A minibinder for the UmuC domain of DNA polymerase IV

The surface our binder covers is an exposed strand edge beside a helix rich in acidic residues, with a short loop joining the two. It belongs to the UmuC domain of DNA polymerase IV from Picrophilus torridus.

Here is the target: IMLIDFDYFFAQVEEINDPSLKGKPVVVSVYSGRNERSGAVATSNYEARALGIKSGMPLYRALEIGKNRAVFLPIRKDFYQKYSDKIMDIISEYSEKMEIASIDEAYIDIDGNDCKIGIANEIKNRILNETGIKVSIGIGINKVIAKMAAEMAKPNGIKCISADETGEFLNNIKINDIPGIG

And here is the starting binder, 93 residues long: MELEERIKEIVRKIFEENRDVLGEKAGFPFDVQLRINHDGIPALAIKPREPGGERPSYVINIKLDPNVDYKNDEETLEDVAIRLREFFERERQ

Here is the predicted structure of the unmutated complex.
Amino acid sequence: IMLIDFDYFFAQVEEINDPSLKGKPVVVSVYSGRNERSGAVATSNYEARALGIKSGMPLYRALEIGKNRAVFLPIRKDFYQKYSDKIMDIISEYSEKMEIASIDEAYIDIDGNDCKIGIANEIKNRILNETGIKVSIGIGINKVIAKMAAEMAKPNGIKCISADETGEFLNNIKINDIPGIG
Amino acid sequence: MELEERIKEIVRKIFEENRDVLGEKAGFPFDVQLRINHDGIPALAIKPREPGGERPSYVINIKLDPNVDYKNDEETLEDVAIRLREFFERERQ
């Protein structure tokens, strides 16, 4: 199983659309509608994460941390969806079956018993060349392991956890690090 | 009638024939796309949507026979039917 996860996707699309944002802390926000400070951080790029601004953070707190240092943008899901659709089409060519887990995440089943690093590199390179988007790829024996591998590979990386490595890998992690377990 | 619409009719028929594999998903709306994959081989992408949803939740990508003349609609439709039925045979094991 291969998981393809689009790195800090909403903020990455905004950076591509406006190159002047490159190198700046960028925060994409969802507003709750009560006022301009109500809502949450949807996605932040790595410069913003370095300031302590993370996904899910209350917007009023992110605004306090960011002050005049970070660029705050409203979420434009229709715009990001166009990039996602294009990326999903590329990924879908590599397997008979693809699951679209979210706007920024897909699973494919890759034939064979090895890590298929060459295919992972080809997918990454095609997505980058055709859309400008950087992705991280996790490979594992099932969806859970592939997701955990992808998290370890972020940003812009590839990580494979082979069947032989899976037992030791699971022994070395905390239960709350496993995807889908609260 | 457009080739795309004729392909959809075949896919719907074959999905219904394979309700034992698909369950309720056999009746889900879908879009199709005839394309050339990264390896140069013709393929049919079938993109089912959840009821009420506007976006696909999964994709089935069926490789087609590269020796078929895809300017010939009847040959294209026949190959689609053959390859899609073979996909479901593999799914049953």

The binder's third strand pairs with the target's backbone at Glu96, Met98 and Ile100. Its first two strands face the target's helix, and its second helix meets target Glu96 and Lys97.

Every structure and effect on binding here is computed, and none has been tested at the bench. Each candidate is made from the best design so far, the incumbent, and compared with it.

1. After N61S, the binder is predicted to bind tighter. On the third strand, Asn61 hydrogen-bonds to the backbone of target Ser92 and pairs its own backbone with target Glu96. Serine keeps both bonds but stops leaning on Glu96, and binder His38 and Val59 also lose some packing. Perhaps the shorter side chain makes the same bonds with less crowding. This candidate becomes the incumbent.

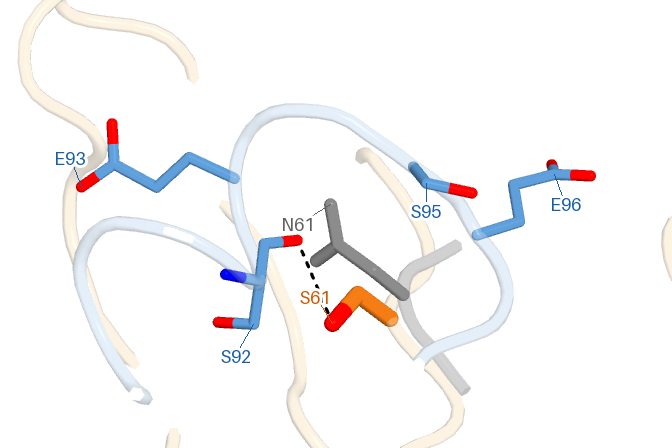
N61S, with the old side chain in gray, the new one in orange, and target Ser92, Glu93, Ser95 and Glu96 in blue. The close-ups each come from a single predicted structure, whose polar contacts are dashed; a bond that most other predictions lack is treated as absent in the text.

2. What V59I does, basically, is leave predicted binding as it was. Val59, midway along the third strand, rests against target Met98 and pairs with its backbone. Isoleucine, one carbon larger, does the same and also reaches target Ser92 and Ile100. There seems to be room for that carbon but little reward, so we keep valine.

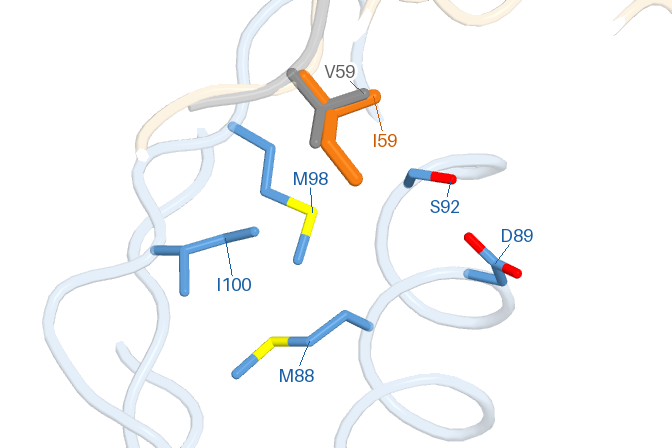
V59I among target Met88, Asp89, Ser92, Met98 and Ile100.

3. Modeled binding by the variant with K47Y and S61K trails that of the incumbent by a wide margin. Lys47, on the second strand, has a salt bridge to target Asp89, which the uncharged tyrosine only grazes. Lys61 presses against target Ser92 and hydrogen-bonds to it, but serine's bond to that residue's backbone is gone, as is binder Arg35's bond to Ser92. Lost charge pairing and crowding could both contribute, and neither mutation is kept.

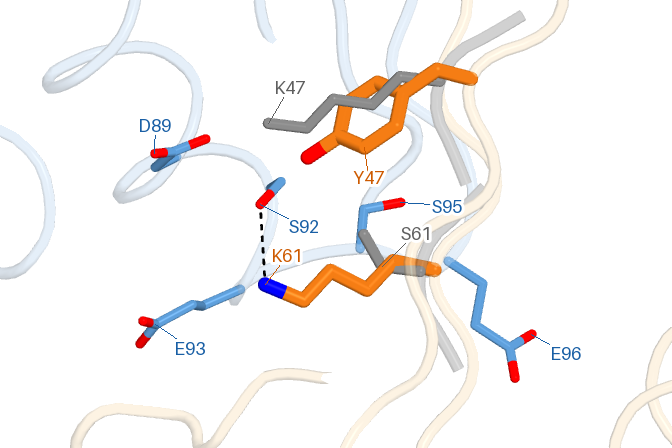
K47Y and S61K with target Asp89, Ser92, Glu93 and Glu96.

4. Introducing F28W and D79A into the binder raises its predicted affinity for the target. Position 28 lies in a loop and position 79 in the second helix, and neither has a lasting target contact before or after. So the contacts don't explain the gain. Alanine suits helices and tryptophan might fill space within the binder, but we can't credit either alone. Both go forward.

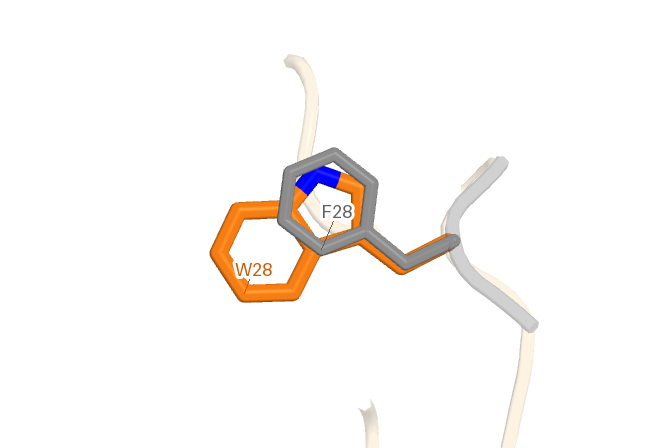
F28W, with no target residue near enough to draw.

5. After I10V, the binder is expected to bind as before. This mutation trims one carbon from a side chain in the first helix, and neither version engages the target. Elsewhere, binder Tyr58 settles against target Met98, with no evident benefit. The incumbent stays.

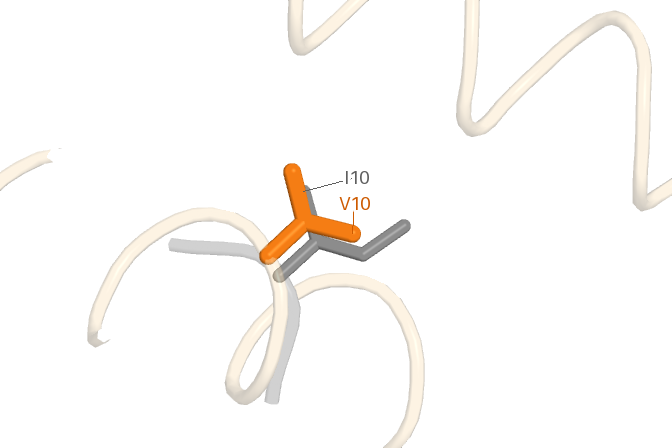
I10V, with no target residue within drawing range.

6. What R55F does is leave computed binding about where it was. In the incumbent, the loop residue Arg55 lies against target Gln81 and forms a salt bridge with Asp85. Phenylalanine gives up both and sits instead on target Ile100, Ala101 and Ser102, while binder Pro56 and Tyr58 pick up target Glu99. The new packing may offset the lost charge pair. We keep arginine.

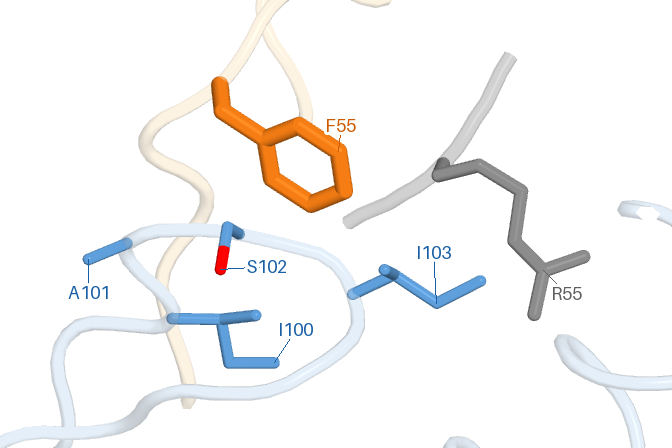
R55F, with the old binder laid onto the new pose, beside target Ile100, Ala101, Ser102 and Ile103.

7. Predicted binding by the variant with R55K and V59W falls short of the incumbent's. Lys55 still touches target Gln81 but loses the salt bridge to Asp85. Trp59 keeps the strand pairing and spreads beyond target Met98 and Ile100 onto Met88, Asp89 and Ser92. Meanwhile, binder Ser61 loses its bond to the Ser92 backbone. The big ring may wedge the surfaces apart, though the lysine could share the blame. Both are dropped.

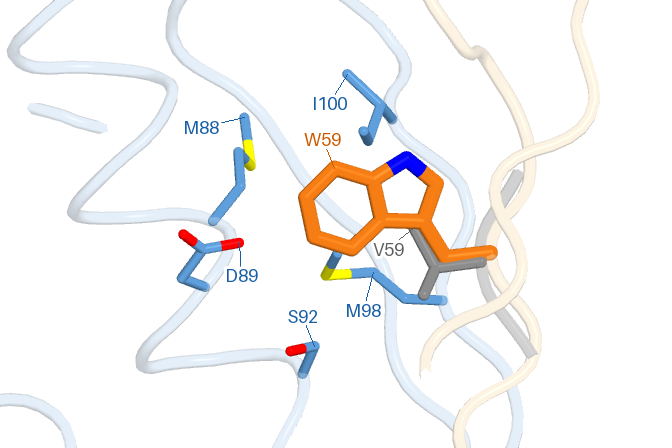
V59W among target Met88, Asp89, Ser92, Met98 and Ile100.

8. Introducing S57T into the binder keeps its modeled affinity about level. This third-strand position holds target Ile100 backbone to backbone, and threonine preserves that bond. A main-chain contact plausibly cares little about one extra methyl group. Serine remains.

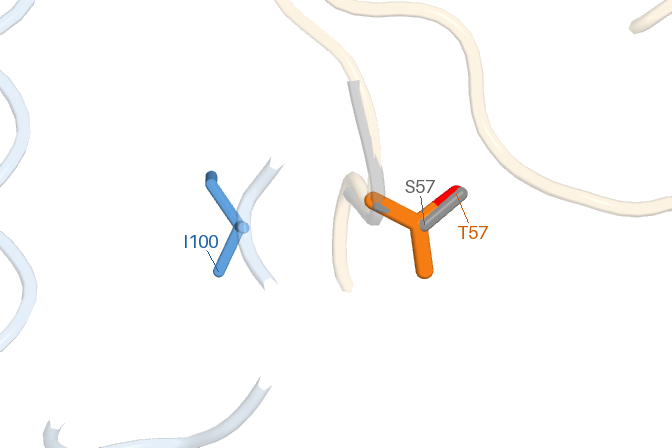
S57T next to target Ile100.

9. After E91Q, the binder is predicted to bind much as before. Glu91, in the second helix, lies along target Lys97 and forms a salt bridge with it. Glutamine keeps the packing and substitutes a neutral hydrogen bond, while binder His38 and Tyr58 gain some contact. The charge itself therefore looks dispensable, but the incumbent stands.

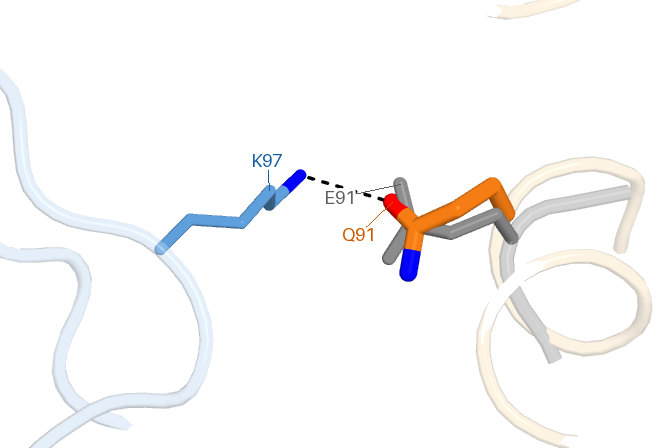
E91Q next to target Lys97.

10. What R35A does, basically, is reduce predicted binding. Arg35 reaches from the first strand to hydrogen-bond with target Ser92, whereas alanine makes no stable contact. Binder Tyr58 gains packing against target Lys97 and Met98, evidently without making up the difference. A lone methyl group may be a poor match for this polar, acidic patch. We keep arginine.

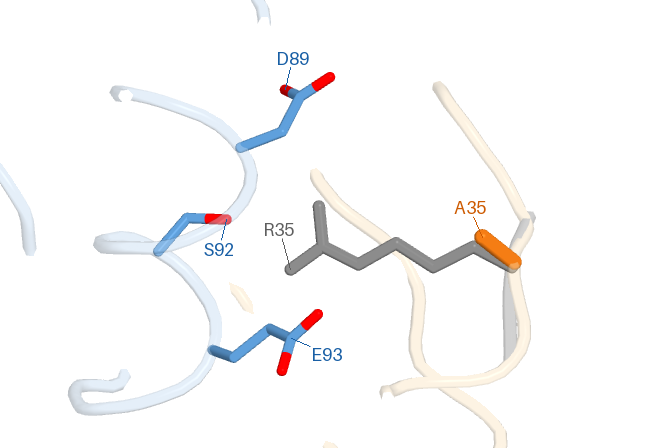
R35A facing target Asp89, Ser92 and Glu93.

11. Computed binding by the variant with S61K alone trails that of the incumbent. Lysine keeps the backbone pairing with target Glu96 and bonds to Ser92, though no longer to its backbone. Once again, binder Arg35 lets go of Ser92, which suggests that the long side chain disturbs its neighbors. The drop is smaller than in candidate 3, hinting that K47Y adds a cost there, although the incumbents differ. Serine stays.

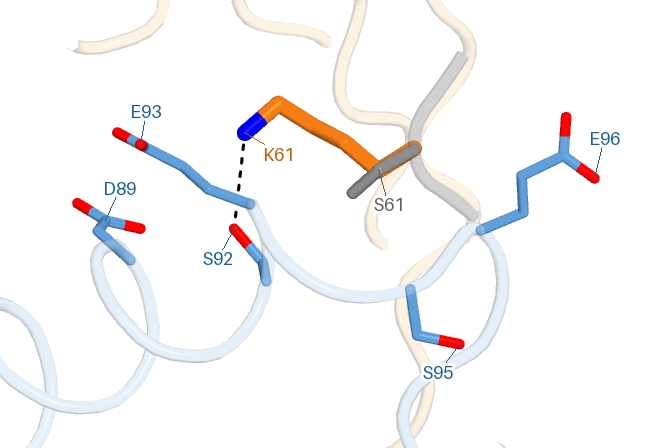
S61K with target Asp89, Ser92, Glu93, Ser95 and Glu96.

12. Introducing N37R leaves the binder's expected affinity essentially unchanged. Asn37, on the first strand, rests on target Glu93. Arginine does too, and adds a hydrogen bond to that residue's backbone, but no salt bridge. Binder Leu22 and Lys25 also meet target Ile181. The cost of pinning down a flexible side chain may cancel these gains, and the mutation is set aside.

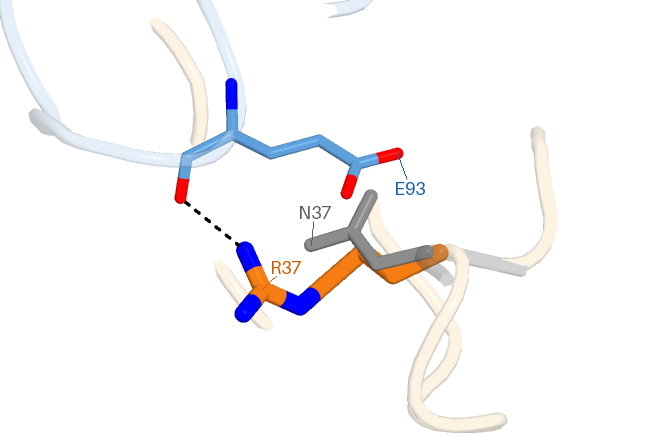
N37R beside target Glu93.

13. After R12E and S57T together, the binder is predicted to bind as before. Position 12, in the first helix, has no persistent target contact with either charge. Thr57 again keeps the backbone bond to target Ile100. Since S57T alone is neutral, the charge reversal appears neutral too. Neither goes forward.

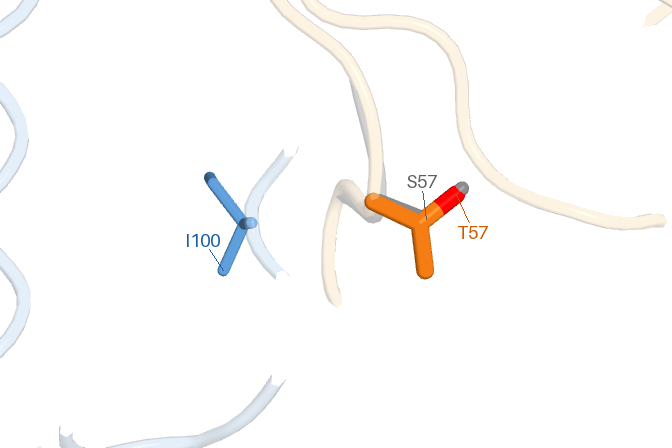
S57T alongside target Ile100.

14. What P48M does is boost modeled binding. Position 48 is on the second strand, and neither residue holds the target directly. Proline lacks a backbone amide hydrogen and often distorts strands, so methionine may let the sheet sit better. Consistent with that idea, binder Tyr58 now lies against target Met98 and Glu99, although similar contacts appear in candidates that gain nothing. Binder Glu91 also ends up near target Glu96, a potentially repulsive pairing. This is our new incumbent.

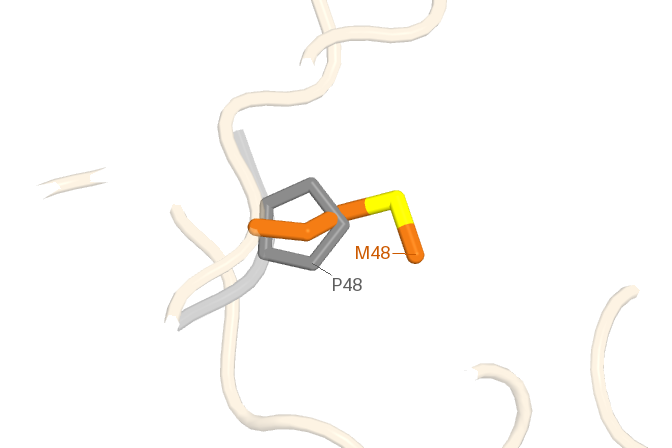
P48M, with no target residue close enough to show.

15. Predicted binding by the R35N variant resembles that of the incumbent. Asparagine loses arginine's hydrogen bond to target Ser92 and finds no replacement, and binder Ser61 loses its bond to the Ser92 backbone. In possible compensation, binder Glu91 no longer sits near the like charge of target Glu96. Alanine loses the same arginine bond and fares worse, so that bond can't be the whole story. Polarity or the changed incumbent may matter. Arginine stays.

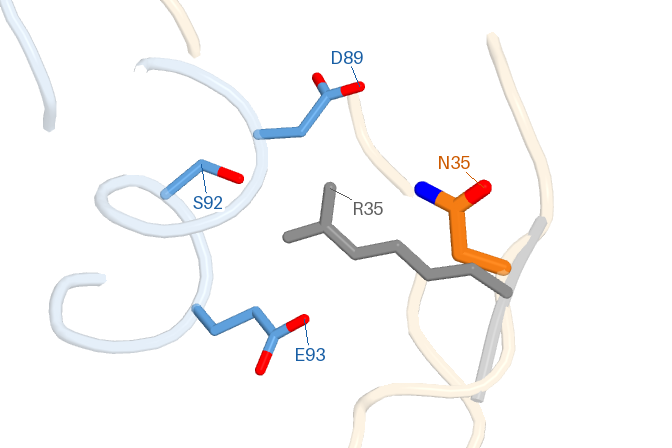
R35N facing target Asp89, Ser92 and Glu93.

The best design overall is candidate 14, which carries N61S, F28W, D79A and P48M. It is predicted to bind far better than the starting design, and its interface is modeled with confidence.

Here is its sequence: MELEERIKEIVRKIFEENRDVLGEKAGWPFDVQLRINHDGIPALAIKMREPGGERPSYVISIKLDPNVDYKNDEETLEAVAIRLREFFERERQ

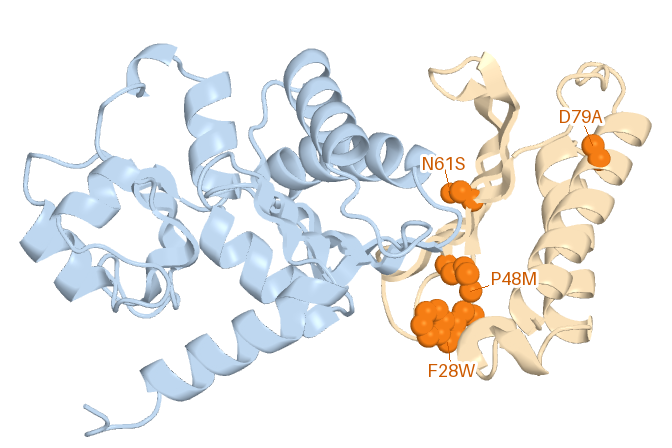
The whole final complex, with the target in pale blue, the binder in pale orange, and side chains that differ from the start as orange spheres.

So what does this target want? The predictions favor a binder strand that pairs through positions 57, 59 and 61 with target Ile100, Met98 and Glu96. Serine or threonine serves at 57, valine or isoleucine at 59, and small, polar serine does best of those tried at 61.

Around that strand, the favored design sets binder Lys47 against target Asp89, Arg35 against Ser92, and Phe87 and Arg90 against Glu96. There is some latitude, since the binder tolerates asparagine at 35, phenylalanine at 55 and glutamine at 91. Away from the contacts, the predictions prefer methionine to proline at 48, and Trp28 together with Ala79.

They argue against lysine at 61 and alanine at 35. They also caution against tyrosine at 47, lysine at 55 and tryptophan at 59, though each appears only alongside another mutation. Above all, they favor compact side chains at 59 and 61, where touching more of the target brings no predicted gain.